The target is dTDP-4-dehydrorhamnose 3,5-epimerase.

Target sequence: MQNFPEFKKGKIHDVAVRPLTKFLDERGWLAELFRSDETDAATMPAMAYLSMTQPGVARGPHEHVDQTDWFCFIGPSNFKVYLWDARPTSATFGVKQTIYAGIDAPLAMIVPPGVVHAYKNVGGENGIVFNAPNRLYAGEGKKSPVDEIRHEEVEGSPFTLD

Starting minibinder sequence: NDDEGVLRTMFLIIEDPDTDDDDVFTATYIRRGDTLTVTLPDGRVVQVRLTPDGAEVEYEGRTLPATVLRNR

Here is the predicted structure of the unmutated complex.
């Protein structure tokens, strides 16, 4: 196991958290998840996917070597998001941050490589999470190894949710 | 205040001072000033006080930090 420090609560450098705005009318609402004219070229999404997570279930902890994630939480349900800064050169190395996001707090989170992340459905219904990473899953034509480090498969992992 | 006196739904997070294992509830509330009267799913009623930096809740005989999410 790598020698990580005891994680301390705080705010992690370079993790962007931005509100998702719902534009309401008589039919309901819509929300923009990103715009290319508001997105740095380095973080521009290359693909997008949705995942469904049942109540009480978590996904992660995961991190990427080269991939930036663009998570959007807008419902259904609410999620507890867990972030650990595992970048040895970061000013916030060894910081753990938790954020609640979902139908009651619509948020986008832009998570850089080396920040370990997990999210747990803490509501009473199935939850949906959108992600628009800046790399293709398994590369062009799905011919490359997947850029994902799965810490939940590592015994004694220091990245514990609660 | 656009929710003063009106029954609304919110997500209440009550922080555990000893762990990261919070108590969380989808609940209804009525706001009067800086006070939310919150009805939990099991029928218990708790008082939440809004502060400039967050919220506090009277919960199970203790005053605990809370987070109130109301942005549906």
């Amino acid at each position: 196991m790598q020698n990580f420090p005891e994680f301390k609560k705080g705010k992690i450098h370079d993790v962007a958290v931005r509100p998702l705005t719902k534009f309401l009318d008589e039919r309901g609402w819509l929300a923009e998840l990103f715009r290319s004219d508001e997105t740095d070229a380095a973080t521009m999404p290359a693909m997008a996917y949705l995942s469904m997570t049942q109540p009480g279930v978590a996904r992660g902890p995961h991190e990427h070597v080269d991939q930036t994630d663009w998570f959007c939480f807008i419902g259904p349900s609410n999620f507890k998001v867990y972030l650990w800064d595992a970048r040895p050169t970061s000013a916030t190395f060894g910081v753990k941050q938790t954020i609640y996001a979902g139908i009651d707090a619509p948020l986008a989170m832009i998570v850089p490589p080396g920040v370990v992340h997990a999210y747990k459905n803490v509501g009473g219904e199935n939850g949906i999470v959108f992600n628009a990473p800046n790399r293709l899953y398994a590369g062009e034509g799905k011919k490359s190894p997947v850029d994902e480090i799965r810490h939940e498969e590592v015994e004694g992992s220091p990245f514990t949710l609660d | 205040n656009d929710d003063e006196g009106v029954l609304r739904t919110m997500f209440l997070i009550i922080e555990d001072p000893d762990t990261d294992d919070d108590d969380v509830f989808t609940a209804t509330y009525i706001r009067r000033g800086d006070t939310l009267t919150v009805t939990l799913p099991d029928g218990r009623v708790v008082q939440v006080r809004l502060t400039p930096d967050g919220a506090e809740v009277e919960y199970e005989g203790r005053t605990l930090p809370a987070t109130v999410l109301r942005n549906r």

The structures and binding effects described here may be plausible, but all are computed and none is measured.

## Design 1: F11Y

What does F11Y do in the binder's first strand? The design is expected to be a much weaker binder. Phe11 rests against the target's Asn78, Tyr100, Asp104 and Val122, whereas the tyrosine version cannot be placed reliably. The added hydroxyl may be crowded or buried without a partner.

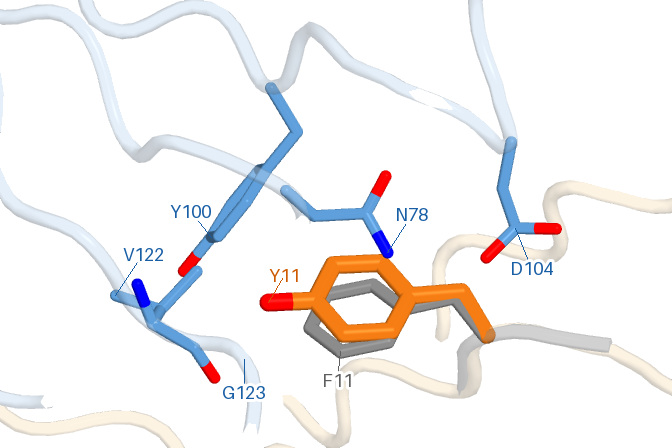
F11Y overlaid on the earlier pose near target Asn78, Tyr100, Asp104 and Val122, with the old side chain gray, the new one orange and target residues blue. Dashes in these pictures mark polar contacts in a single prediction; the discussion ignores those that don't recur across predictions.

## Design 2: D20W

How does the loop mutation D20W fare? Predicted affinity is much higher. Asp20 forms salt bridges with the target's Lys9 and Lys96. Tryptophan instead lies against both lysines, Thr98 and Asp162, keeping the backbone hydrogen bond to Lys80. Lysine has a long hydrocarbon stem, and covering it with a broad ring is probably worth more than exposed charge pairing. This design becomes the baseline.

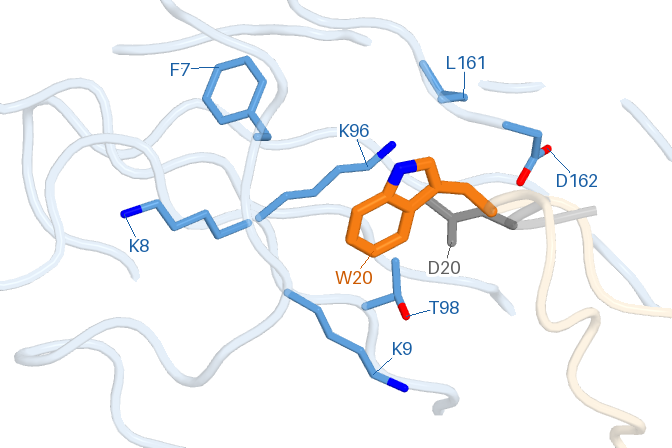
D20W among target Lys9, Lys96, Thr98 and Asp162.

## Design 3: D22M

What follows from D22M, in the same loop? It is predicted to be very damaging. Asp22 makes a salt bridge to the target's Lys80 and a hydrogen bond to Tyr100. Methionine cannot reproduce this polar pairing, which likely explains why no dependable binding mode emerges.

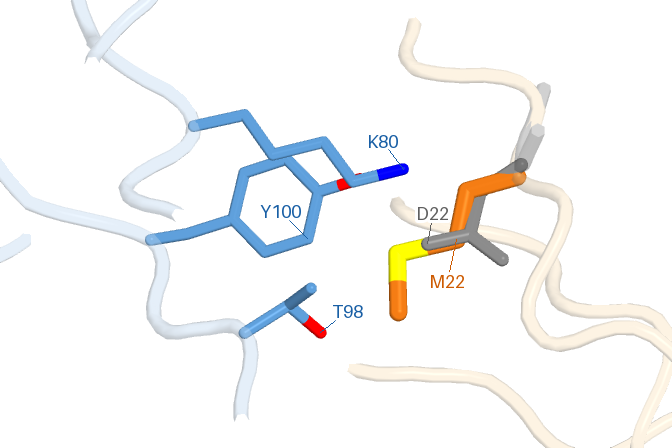
D22M overlaid on the earlier pose near target Lys80, Thr98 and Tyr100.

## Design 4: L69I

Does L69I, in the seventh strand, make a difference? Predicted affinity is far lower. Leu69 touches the target's Asp104 and Ala105, but isoleucine reaches only Asp104, and the binder's Phe11 loses contact with target Val122. Branching nearer the backbone seems to spoil the fit, even at equal size.

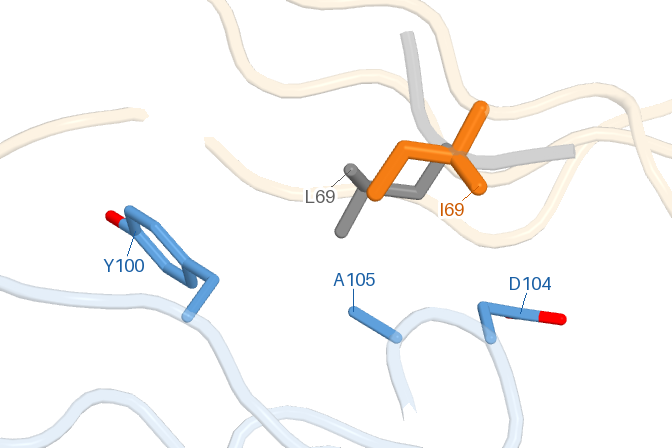
L69I beside target Tyr100, Asp104 and Ala105.

## Design 5: V24I and L69F

What about V24I, in the second strand, together with L69F? The pair is expected to give a weaker binder. Ile24 retains valine's contact with target Tyr100 and adds Val122, Phe69 keeps Asp104 and Ala105, and the binder's Trp20 gains target Lys8. These contacts do not explain the decline, and neither mutation can be singled out.

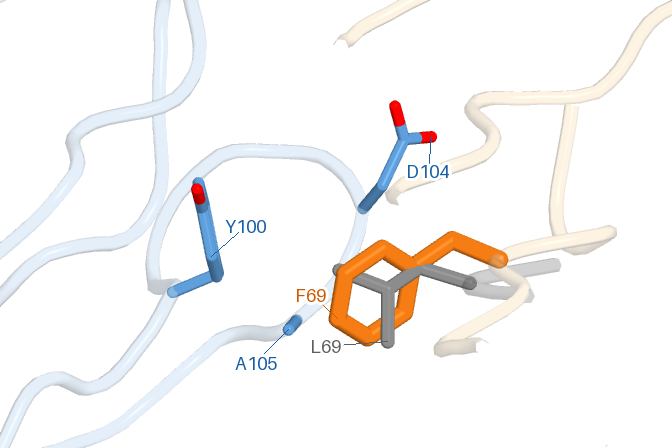
L69F beside target Tyr100, Asp104 and Ala105.

## Design 6: N71T

How does N71T, in the binder's final loop, turn out? It is predicted to be highly damaging. Asn71 sits against the target's Asp104, and with threonine the placement becomes uncertain. Threonine's branched side chain may disfavor the loop shape needed there.

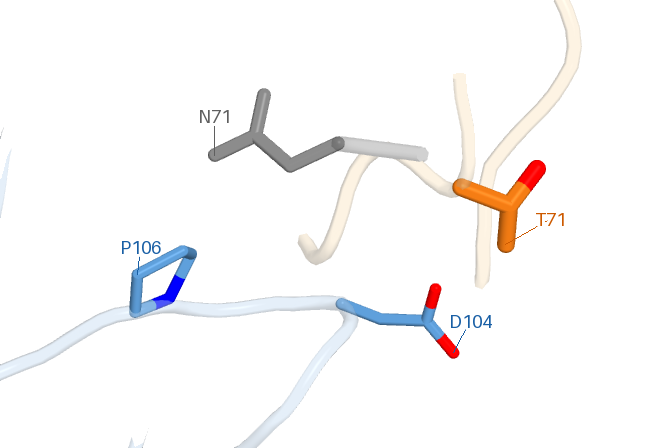
N71T near target Asp104 and Pro106.

## Design 7: E15P

What is the effect of E15P, in the loop after the first strand? The design is expected to be a far weaker binder. In the baseline, Glu15 forms a salt bridge with the target's Lys9. Proline removes the charge and constrains the backbone, and either could explain why the model finds no convincing complex.

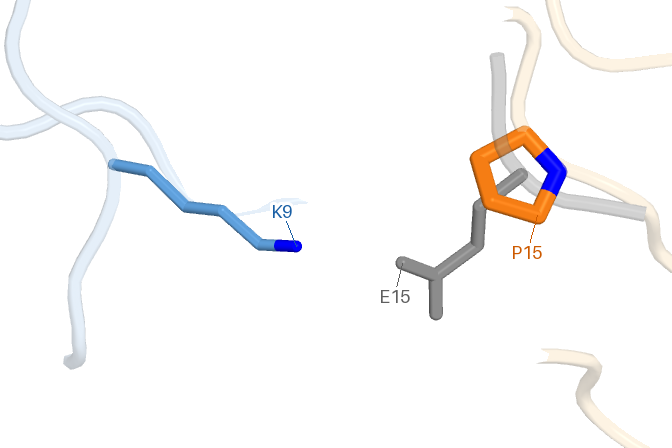
E15P overlaid on the earlier pose near target Lys9.

## Design 8: R72Q

What happens with R72Q, at the binder's C-terminus? The mutation is predicted to be tolerated, with essentially no change. Arg72 lies against the target's Asp104 and forms a salt bridge with it, while glutamine makes no lasting contact. That bridge apparently adds little in this setting, perhaps because the chain end is exposed to water. The baseline keeps arginine.

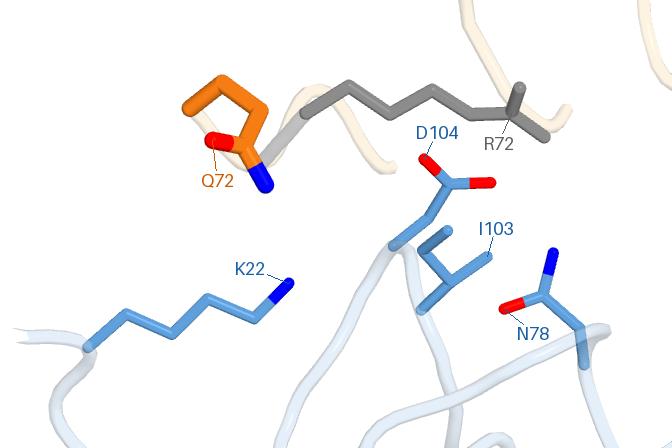
R72Q with target Lys22, Asn78, Ile103 and Asp104.

## Design 9: E15A and D21H

How do the loop mutations E15A and D21H act together? Predicted affinity is much lower. Alanine cannot make Glu15's salt bridge to target Lys9, and histidine replaces an aspartate that touches the like-charged target Asp162. Any relief of repulsion fails to yield a credible binding mode, and the two effects cannot be separated.

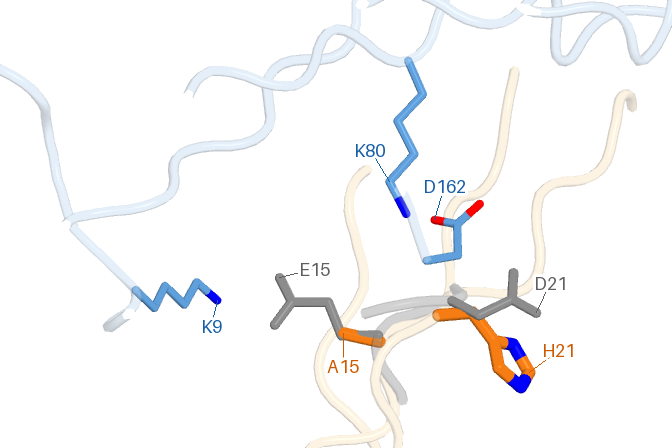
D21H and E15A overlaid on the earlier pose near target Lys9, Lys80 and Asp162.

## Design 10: F11S and E15D

Where does combining F11S with E15D lead? This is expected to be a much weaker binder, with no well-defined position on the target. Serine is too small to cover Phe11's patch around target Tyr100 and Val122. Aspartate keeps Glu15's charge but may fall short of target Lys9. Either mutation could be responsible.

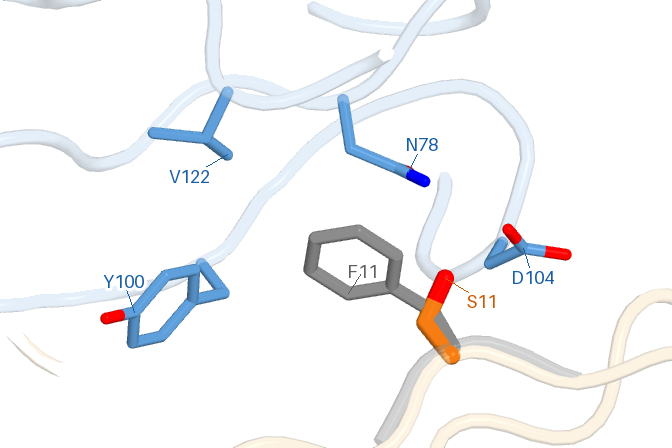
F11S overlaid on the earlier pose near target Asn78, Tyr100, Asp104 and Val122.

## Design 11: D21V

What does the loop mutation D21V do alone? It is predicted to be severely damaging. Valine removes the negative charge beside the target's Asp162, yet the complex can no longer be modelled with confidence. The contacts do not account for this, though Asp21 may help shape the loop carrying the binder's Trp20 and Asp22.

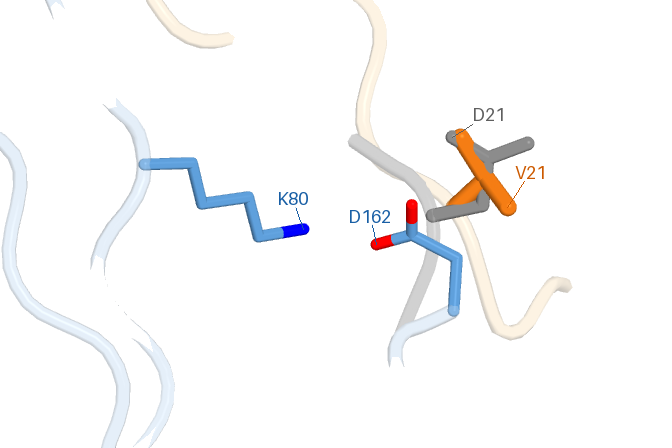
D21V overlaid on the earlier pose near target Lys80 and Asp162.

## Design 12: I13K

How does the first strand respond to I13K? Predicted affinity is far lower. Ile13 leans on the ring of the target's Tyr100, while the lysine version has no trustworthy placement. A flexible, charged side chain probably substitutes poorly for that hydrophobic contact.

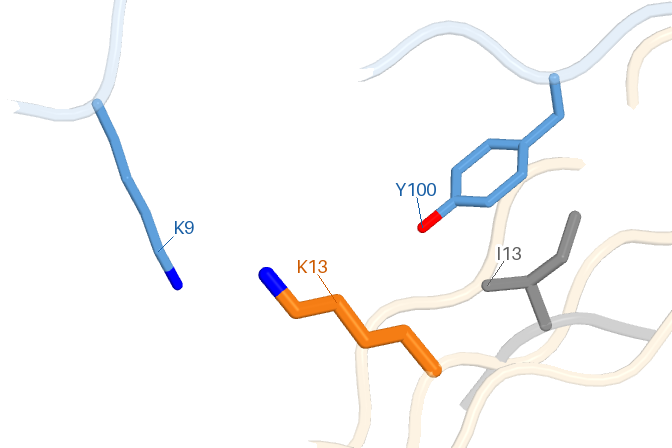
I13K near target Lys9 and Tyr100.

## Design 13: I13T

And what of I13T at the same position? It too is expected to give a much weaker binder, again without a settled complex. Threonine keeps isoleucine's branching but is smaller and polar. Together with the lysine result, this suggests that target Tyr100 needs a substantial nonpolar partner here.

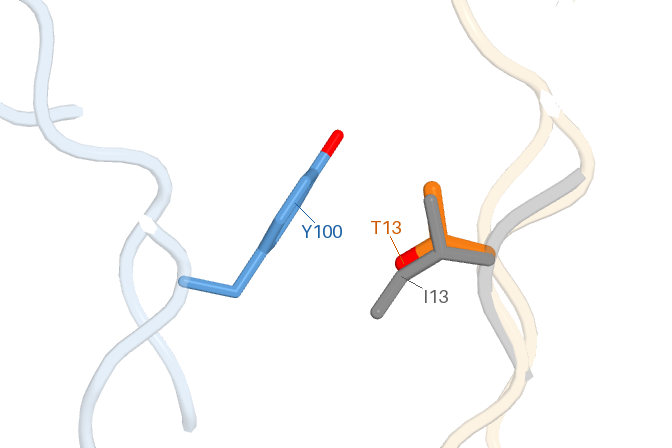
I13T overlaid on the earlier pose near target Tyr100.

## Design 14: V24W and R72Y

What comes of two aromatic mutations, V24W and R72Y? They are predicted to be very damaging. Trp24 keeps valine's contact with target Tyr100, adds Lys120 and Val122, and hydrogen-bonds to the Val122 backbone. Tyr72 loses arginine's salt bridge to target Asp104 and finds no stable partner.

Elsewhere, the binder's Asp16 and Thr19 gain backbone hydrogen bonds with target Lys9, and Trp20 reaches Lys8, while Asp21 leaves Asp162. The bulky Trp24 may shift the binder, but the contacts do not establish which mutation is costly.

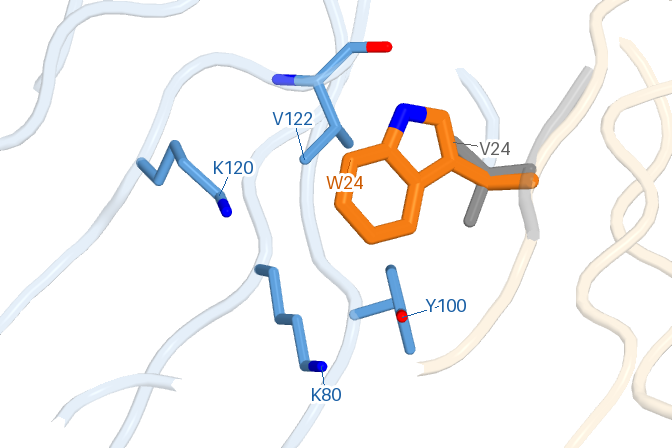
V24W among target Lys80, Tyr100, Lys120 and Val122.

## Design 15: D21K and N71R

What if D21K and N71R put positive charges in two loops? Predicted affinity is lower. Lys21 ends the repulsion with target Asp162 but only grazes it. Arg71 keeps asparagine's contact with target Asp104 and adds a salt bridge, and the binder's Thr19 gains a backbone hydrogen bond with target Lys9. However, the binder's Phe11 comes away from target Tyr100. That loss may outweigh the better charge matching, though neither mutation is isolated.

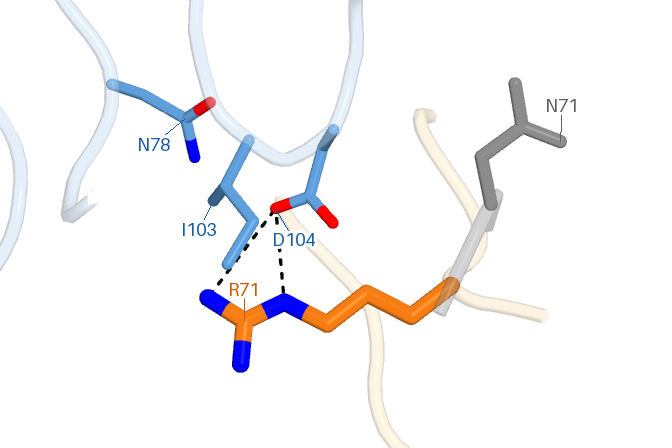
N71R near target Asn78, Ile103 and Asp104, with the old binder overlaid on the new pose.

## Design 16: M10I and W20D

How does M10I fare alongside the reversion W20D? The design is expected to be a far weaker binder, and its placement is unreliable. Met10, in the first strand, has no persistent target contact, whereas Trp20 covers the target's Lys9, Lys96, Thr98 and Asp162. Design 2 points to losing tryptophan as a likely cause, although M10I may contribute.

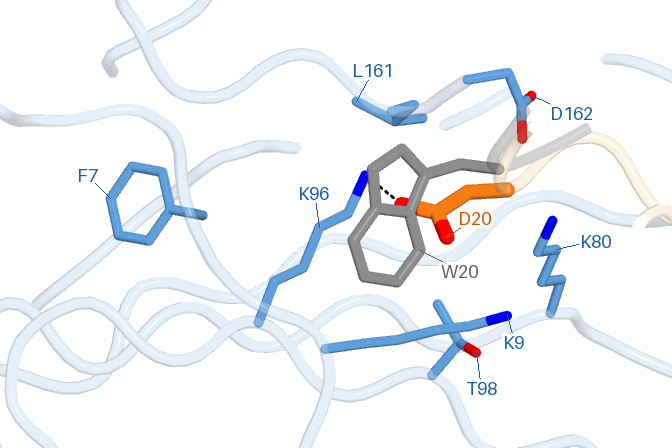
W20D among target Lys9, Lys80, Lys96, Thr98 and Asp162.

## Design 17: T9H and F11L

What do T9H and F11L do in the first strand? Together they are predicted to be advantageous. Thr9 has no lasting target contact, and His9 just brushes the target's Asp104. Leu11 keeps Phe11's contacts with Asn78 and Tyr100 but gives up Asp104 and Val122.

Meanwhile, the binder's Val24 reaches target Val122, Leu69 reaches Tyr100, and Arg70 forms a backbone-to-backbone hydrogen bond with Asp104. Leucine, smaller but still nonpolar, may let its neighbors settle closer, though the credit cannot be divided between the mutations. Both join Trp20 in the new baseline.

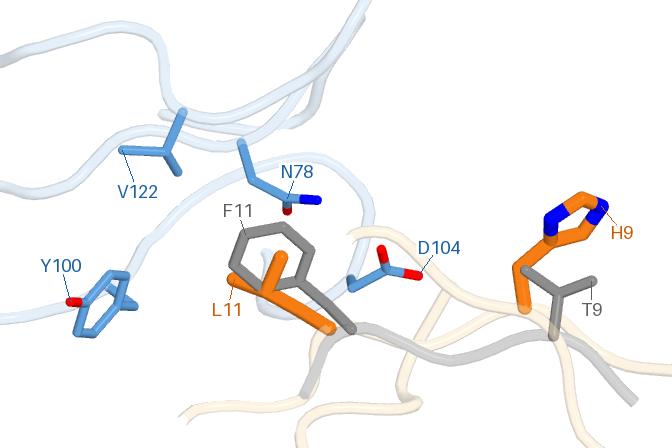
F11L and T9H near target Asn78, Tyr100, Asp104 and Val122.

## Design 18: R72L

What does R72L do at the C-terminus of this baseline? Predicted affinity is much lower. Arg72 here touches the target's Ile103 and forms a salt bridge with Asp104, while leucine holds neither. The binder's Leu11 gains Asp104, but Leu69 loses Tyr100, and Arg70 and Asn71 both lose their backbone hydrogen bonds to Asp104.

Since glutamine is tolerated in Design 8, the salt bridge alone may not explain this. A polar residue may help keep the tail in place, or the new baseline may rely more on arginine.

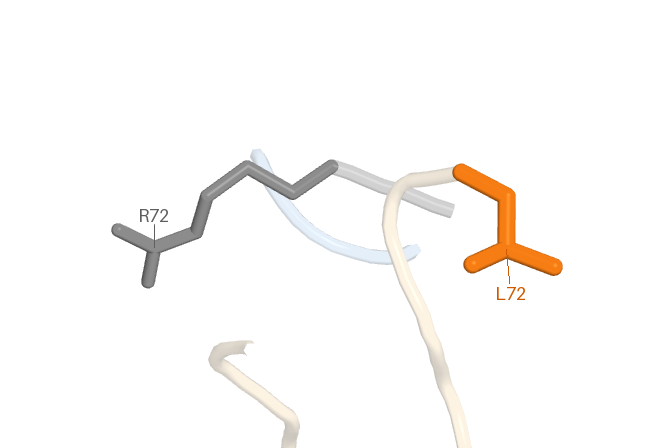
R72L, with the old binder overlaid on the new pose.

## What the target wants

The best overall is Design 17, carrying T9H, F11L and D20W. It has a confidently modelled interface and is expected to be a much stronger binder than the starting design.

Its sequence: NDDEGVLRHMLLIIEDPDTWDDDVFTATYIRRGDTLTVTLPDGRVVQVRLTPDGAEVEYEGRTLPATVLRNR

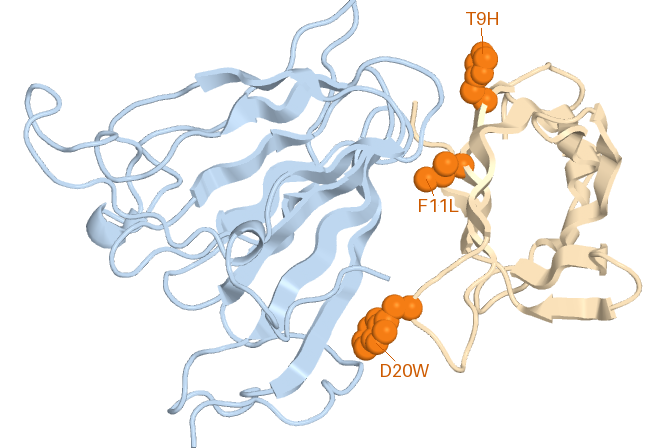
The whole final complex, with the target pale blue, the binder pale orange and side chains that differ from the start as orange spheres.

The predictions favor a closely fitted nonpolar cluster around the target's Tyr100, made from the binder's Leu11, Ile13, Val24 and Leu69, with leucine at 11 tested only alongside His9. They also favor tryptophan at binder position 20, spread across target Lys8, Lys9, Lys96, Thr98 and Asp162.

The favored polar anchors are the binder's Asp22, meeting target Lys80 and Tyr100, and the tail, where Arg70 and Asn71 form backbone hydrogen bonds with target Asp104. Position 72 appears to suit arginine or, in the earlier baseline, glutamine. The binder's Glu15 and Asp21 are best retained, despite the latter's like-charged neighbor.

The predictions argue against polar side chains at binder positions 11 and 13, isoleucine at 69, threonine at 71 and leucine at 72. Larger residues at 24 also fare poorly, though only tested in pairs. Extra contacts or better-matched charges do not by themselves raise predicted affinity.